Researcher: A cysteine that normally holds the catalytic metal marks this site on bacterial peptide deformylase. The binder is a nanobody, and both chains are numbered sequentially, without an antibody scheme.

The target is: MQNERNKAGSGEPQPMRKVLDCDSPILRKKSKPITKIDDDLIDLIKEMFVIMKTTAPKGIGFAAPQIGELIRLVVIDYGEGEMVFINPEILSREGECIYKEGCLSIPGLWADVKRAEKIRFACTNLRGKRVEGEATGILARVLQHEIDHLDGKLFTDYIEPGQEIELDEGVTLPKRFQEKLMKGDKK

The starting nanobody is: QVKLQQSGGGLVQPGGSLRLSCAASESLLYVRTAGWYRQAPGNQRELVATITLGGRTNYADSVKGRFTISRDNAKNTVYLQMNNLEPGDTAVYYCNLEPYRLHGPDPNYWGQGTQVTVSS

Predicted structure:
């Protein structure tokens, strides 16, 4: 059964699904594997790309749990073409690097996050075949970020007490994040 | 904050060559677009050349065939090779990097500027 809140009206544009924020319990749940590639999945993939590209500010990676779908699906487009990752799995990690991250589900907050510099990964392509690849740079960064969403992890989980963070003007954090994320003069 | 350190400018005679360098404090593997711009006295800053992460280049018409932009990801450095220089190329040259942000507007970083003077 389709989600009744998102059923299309006759002849009018349908509202896009909303990106869930970091307070949503759904973002802490583990997503389930995708077992079949059907027209509903293809439609979801198309919708995810539209949402990612039309959100202000836009994203370059997006995970299905962020719109309430607890399935292991990630989409990426950082300007070099649309990429779809079904049931992605990190097979190995090599090196480390630090880069500033943000998330569509946590608007206006940025922090440095340490992740692997190079990864090997596996995923299922749209023809149902299991494939492997390697990634470095921005692709490796985004893949690790988005796969974390499938396991209920947020990039803010990596922020250490007292670590500096960046906030957009006018953005405030919930009190519990402020207490965790304050600079280390309380350590 | 990406820090950019430029080098390679100076005084050259018409027909000469210079190579400009722009060293970045962060990996270029996180940079969507790198570029060079220039500004002569009394003029607006204008695009000279760009290069994307994928290696696609774009040049201002006035420099096509004479200038070559390149990037060395291992050295985190962007170059502008300028050949057959003309007095009209006299300007302050600025490098520019547009790194990716995972979710948000891409930031823009500028080098300090390097004077290139082509004597008449």

Modeller: That cysteine is target C103. Every structure and effect here is a prediction, and none rests on a binding measurement. Mutated residues are always the binder's, and their contact partners the target's. The reference is the best design so far, initially the starting one.

Researcher: In CDR3, R101 lies against target W110 and forms a salt bridge with E166. Binder H103 touches G59, G61, G102, C103 and L104 and hydrogen-bonds to E146. Does binding rise after R101->V + H103->W?

Modeller: No, predicted binding falls steeply, and no reliable pose emerges. Valine cannot keep the salt bridge and tryptophan may crowd the site, but their effects cannot be separated.

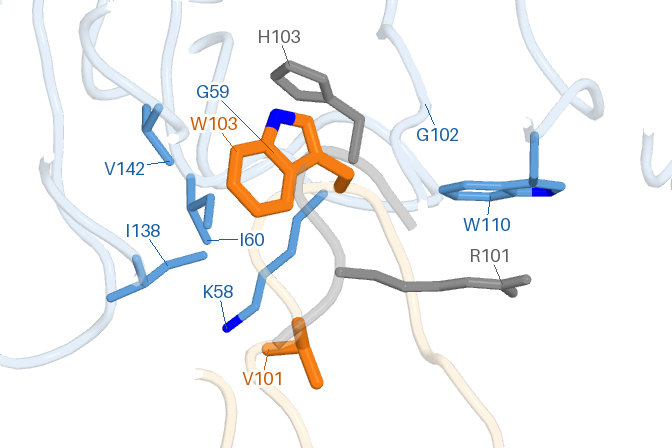
R101->V + H103->W is overlaid on the reference pose, with old side chains gray, new ones orange and target residues, including G59, G102 and W110, blue. Throughout, dashed lines are the polar contacts of just the one model drawn; a bond that most other predictions lack is treated as absent in the text.

Researcher: Y30 in CDR1 rests against target Y99, G137, I138 and R141, hydrogen-bonding to the last. Would Y30->T strengthen binding?

Modeller: No, it is expected to weaken greatly, with the nanobody's placement uncertain. Threonine is probably too short to cover the patch beneath the ring.

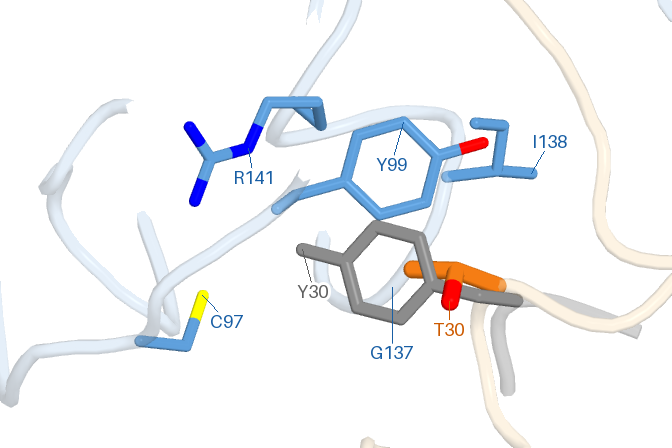
Y30->T is shown with target Y99, G137, I138 and R141.

Researcher: L102 in CDR3 sits among target Y99, E101, R141, V142 and H145, with a backbone hydrogen bond to I60. Is L102->V an improvement?

Modeller: No, it is a predicted step backward. Valine only grazes I60, G102 and W110, although binder H103 gains contact with W110. Leucine's extra reach seems necessary to fill this pocket.

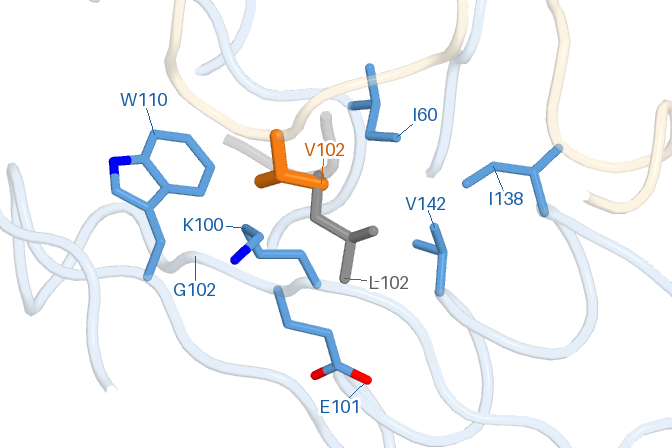
L102->V is shown with target I60, G102, W110 and V142.

Researcher: L53 in CDR2 brushes target Y78 and I138, while binder R101 meets W110 and E166. Is binding impaired by L53->F + R101->L?

Modeller: Yes, severely in the prediction, which gives no trustworthy pose. Losing arginine's charge is a plausible cause, but the bulkier phenylalanine may contribute.

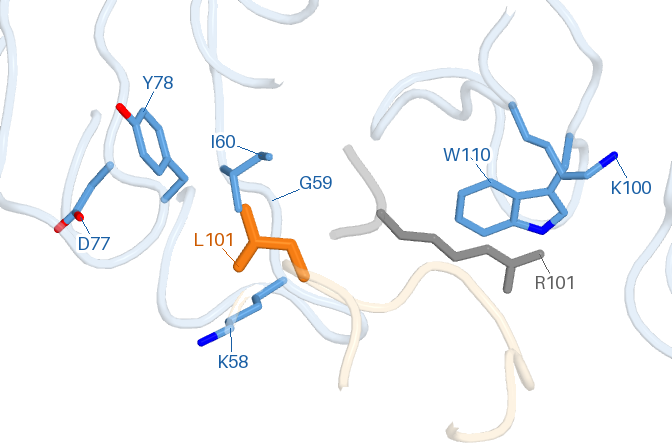
R101->L is overlaid on the reference pose with target I60, Y78 and W110.

Researcher: What is expected of R101->P alone, replacing that same partner of target W110 and E166?

Modeller: Binding is likely impaired. Proline scarcely reaches W110, the salt bridge disappears, and binder L102 loses contact with V142 and H145. Its rigid ring may distort the loop as well as removing the charge.

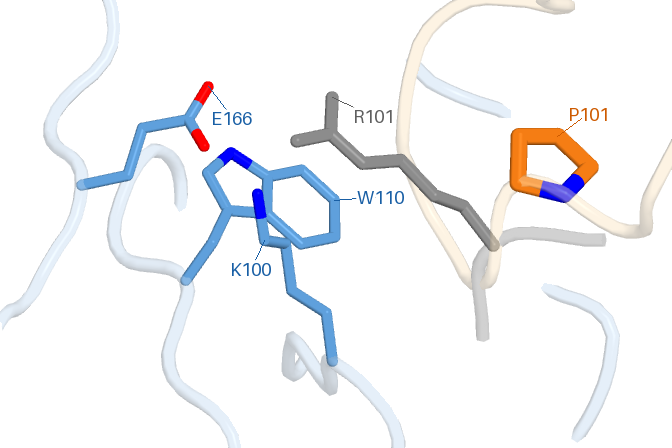
R101->P is shown with target K100, W110 and E166.

Researcher: G104 in CDR3 shares a backbone hydrogen bond with target K58. Does binding rise after G104->F?

Modeller: No, computed binding drops sharply, leaving no dependable pose. The loop may need glycine's small size or backbone freedom here.

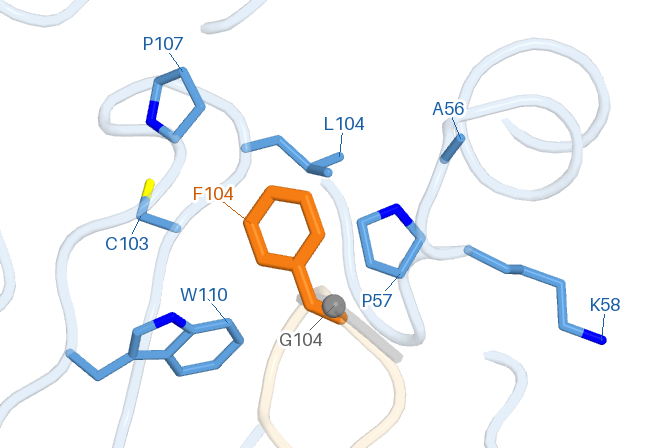
G104->F is shown with target P57, K58, L104 and W110.

Researcher: L29 in CDR1 touches target G137 and bonds to I138, backbone to backbone. Binder R101 still meets W110 and E166. Would L29->H + R101->T strengthen binding?

Modeller: No, it is predicted to weaken. Histidine only skims G137 and I138, and threonine makes just a faint contact with I60. Both positions lose interactions, so either could be responsible.

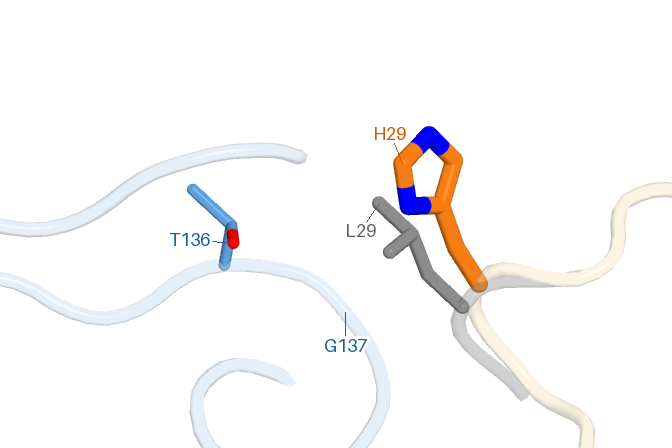
L29->H is shown with target T136 and G137.

Researcher: Binder Y30 covers the patch around target I138 and hydrogen-bonds to R141, while R56 in CDR2 forms a salt bridge with E80. Does Y30->F + R56->H improve on the starting design?

Modeller: Yes, it is a predicted improvement and becomes the reference. Phenylalanine loses the hydrogen bond, keeps the packing and adds target C97, while histidine has no lasting contact. Together with the threonine result, this suggests that the ring matters more than the hydroxyl, though neither mutation can take sole credit.

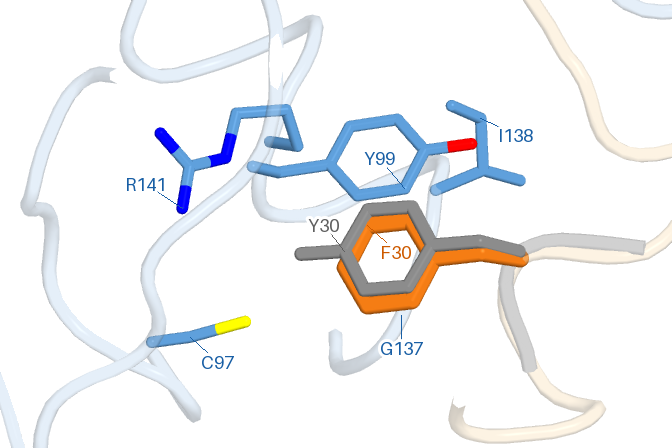
Y30->F is shown with target C97, Y99, I138 and R141.

Researcher: In this reference, binder G104 lightly touches target P57, K58 and W110. Is binding impaired by G104->H?

Modeller: Yes, modelled binding is greatly impaired, even though histidine settles against W110. As with phenylalanine, a ring in place of glycine probably disturbs the loop's fit.

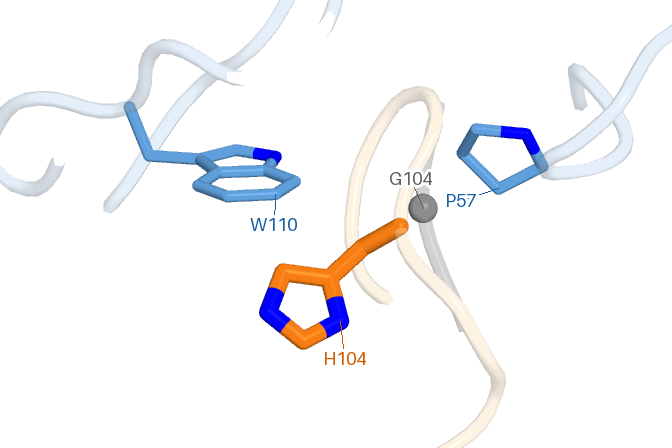
G104->H is shown with target P57 and W110.

Researcher: E98, near the start of CDR3, has no persistent target contact. What is expected of E98->R?

Modeller: Binding is likely improved, and the mutation is carried forward. Arginine has no persistent contact either, so contacts do not explain the gain. The charge reversal might affect loop shape or longer-range electrostatics.

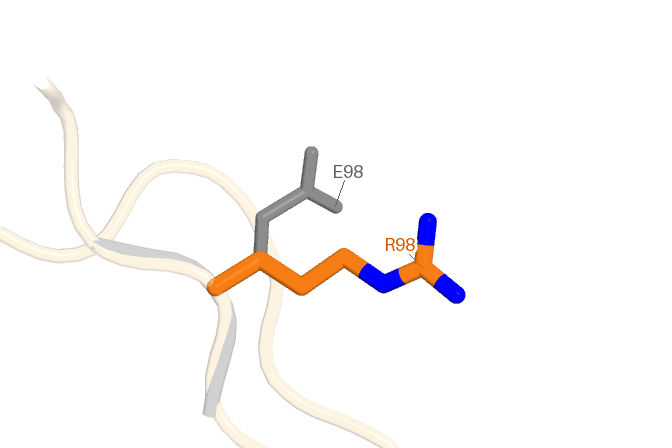
E98->R is shown with no target residue close enough to draw.

Researcher: Its binder neighbour P99 just grazes target Y99. Does binding rise after P99->R?

Modeller: Yes, predicted binding rises, making this the reference. Arginine still only grazes Y99, but binder H103 gains a backbone hydrogen bond to W110 and loses contact with G102. Removing proline may let the loop settle differently.

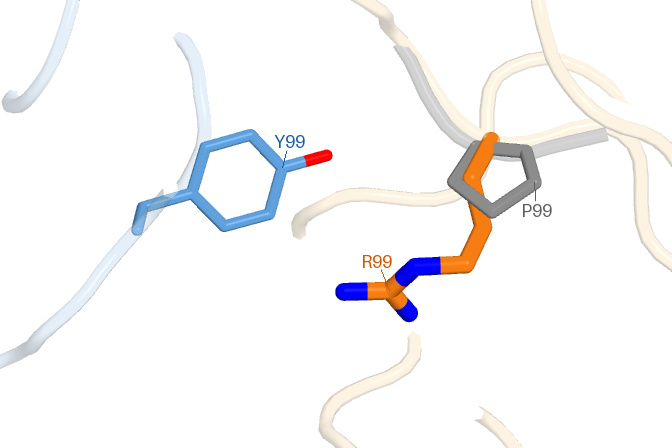
P99->R is shown with target Y99.

Researcher: Binder L53 now leans on target Y78. Binder H103 touches G59, I60, G61, C103 and L104, with hydrogen bonds to the I60 backbone and W110. Would L53->T + H103->R strengthen binding?

Modeller: No, it is expected to weaken greatly. Threonine meets E80 instead of Y78. Arginine lies against target P57, C103, L104 and P107, bonding to the C103 backbone and keeping the W110 bond. Binder L102 stops packing against I60, and its backbone bond moves from G102 to I60. Arginine may be too long for histidine's niche, but threonine could share the blame.

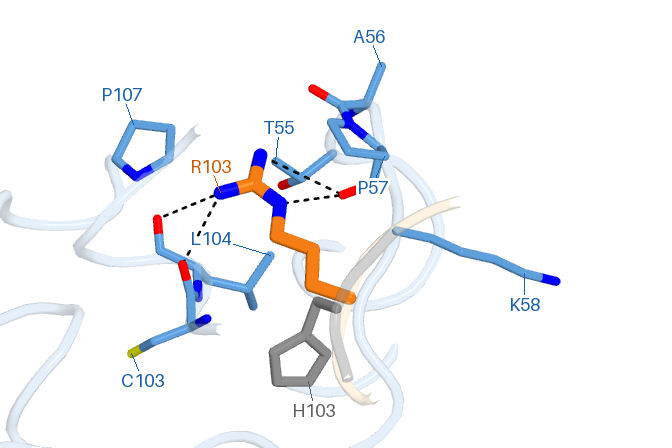
H103->R is shown with target P57, C103, L104 and P107.

Researcher: R32 in CDR1 hydrogen-bonds to the backbone of target Y78. Is R32->I an improvement?

Modeller: No, it is a large predicted step backward. Isoleucine holds no steady contact, and binder L53 leaves Y78. Binder G54 and L102 also lose their backbone bonds to E80 and G102, respectively. Arginine's long, hydrogen-bonding side chain may help position the neighbouring loops.

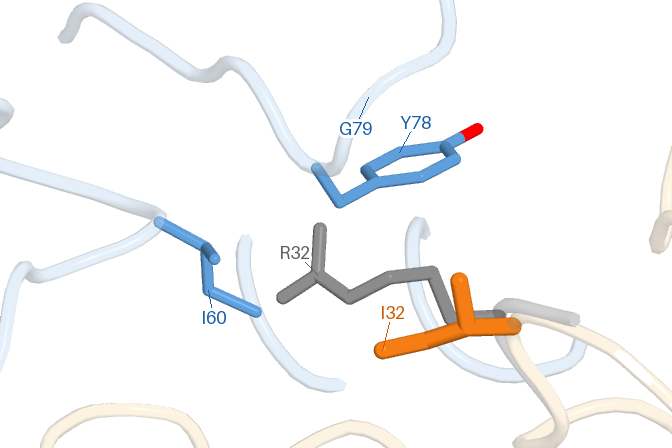
R32->I is shown with target I60, Y78 and G79.

Researcher: With binder R32 bonded to target Y78, and binder H103 tucked between I60 and C103, is binding impaired by R32->M + H103->L?

Modeller: Yes, predicted binding suffers heavily, and the pose is unresolved. Both replacements give up side-chain hydrogen-bond donors, which may matter at either position.

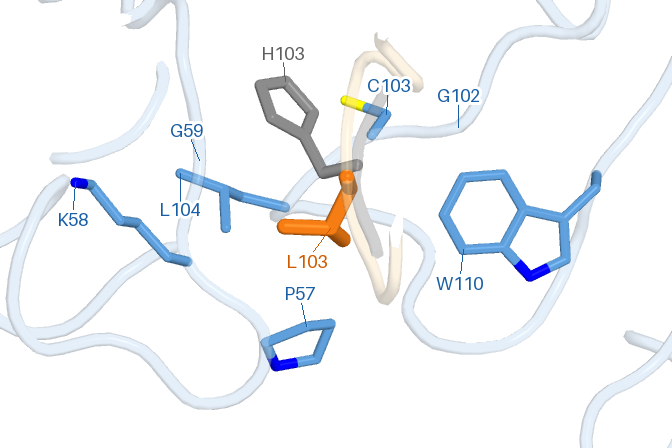
H103->L is shown with target G59, C103, L104 and W110.

Researcher: Y100 in CDR3 lies against target Y78 and I138. Its hydroxyl bonds to the Y78 backbone, and its own backbone bonds to target Y99. What is expected of Y100->D?

Modeller: Binding is likely much impaired, with no convincing placement. A short, charged aspartate probably suits this hydrophobic surface poorly, especially near target E80.

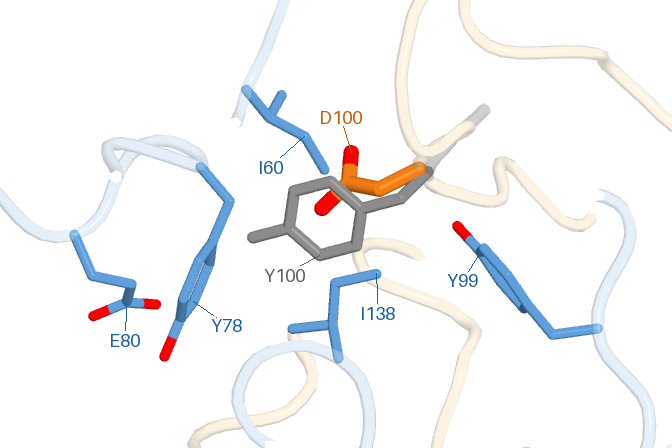
Y100->D is shown with target Y78, E80, Y99 and I138.

Researcher: Does binding rise after Y100->L, at that same spot against target Y78 and I138?

Modeller: No, computed binding falls, though less than with aspartate. Leucine touches I60, Y78 and I138 and keeps the Y99 bond, but loses the bond to Y78. Binder L53 gains contact with E80, binder R99 packs against and bonds to Y99, and binder L102 loses I60. Hydrophobic bulk seems to replace only part of what tyrosine provides.

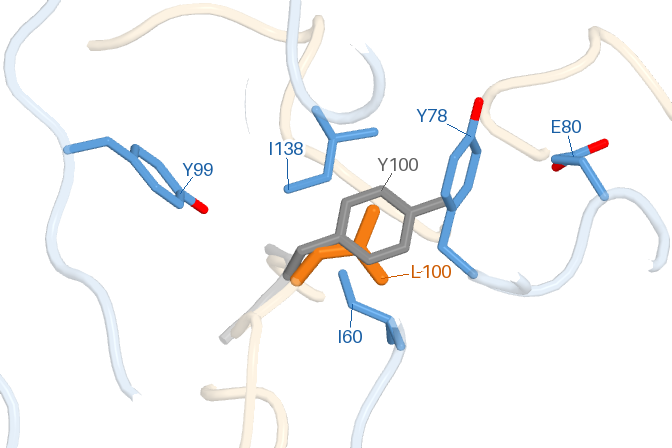
Y100->L is shown with target I60, Y78, Y99 and I138.

Researcher: Which design is best overall?

Modeller: The one carrying Y30->F + R56->H + E98->R + P99->R. It is predicted to bind far better than the start, with a confidently modelled interface.

Its sequence is: QVKLQQSGGGLVQPGGSLRLSCAASESLLFVRTAGWYRQAPGNQRELVATITLGGHTNYADSVKGRFTISRDNAKNTVYLQMNNLEPGDTAVYYCNLRRYRLHGPDPNYWGQGTQVTVSS

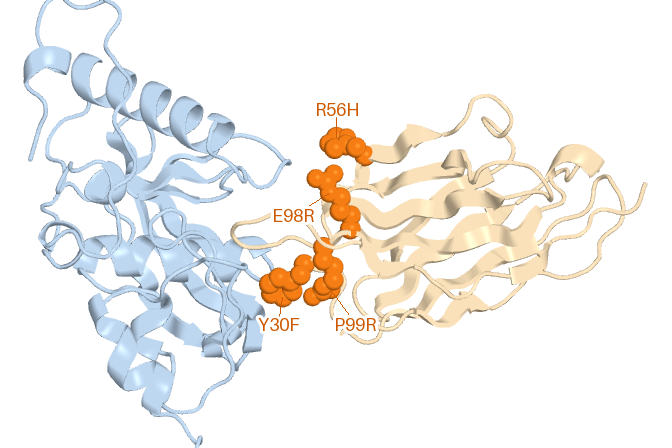
The whole final complex shows the target in pale blue, the binder in pale orange and the side chains changed from the start as orange spheres.

Researcher: What does this target want from a binder?

Modeller: The predictions favor an interface carried by binder positions 100 to 104. Y100 supplies a ring and hydroxyl for target Y78, and R101 a long, positive side chain for W110 and E166. Binder L102 gives hydrophobic reach toward V142, H103 fits a compact polar ring beside C103, and G104 keeps the loop small and flexible. The case for histidine is less direct, since it changes only alongside other mutations.

In CDR1, they favor an aromatic ring at position 30 against target Y99, I138 and R141, and arginine at 32 to reach the Y78 backbone. Arginine is also favored at binder positions 98 and 99, apparently through indirect effects. They argue against shortening binder residues 30 or 102, putting an acid at 100 or a ring at 104, and replacing the arginines at 32 or 101 with nonpolar residues.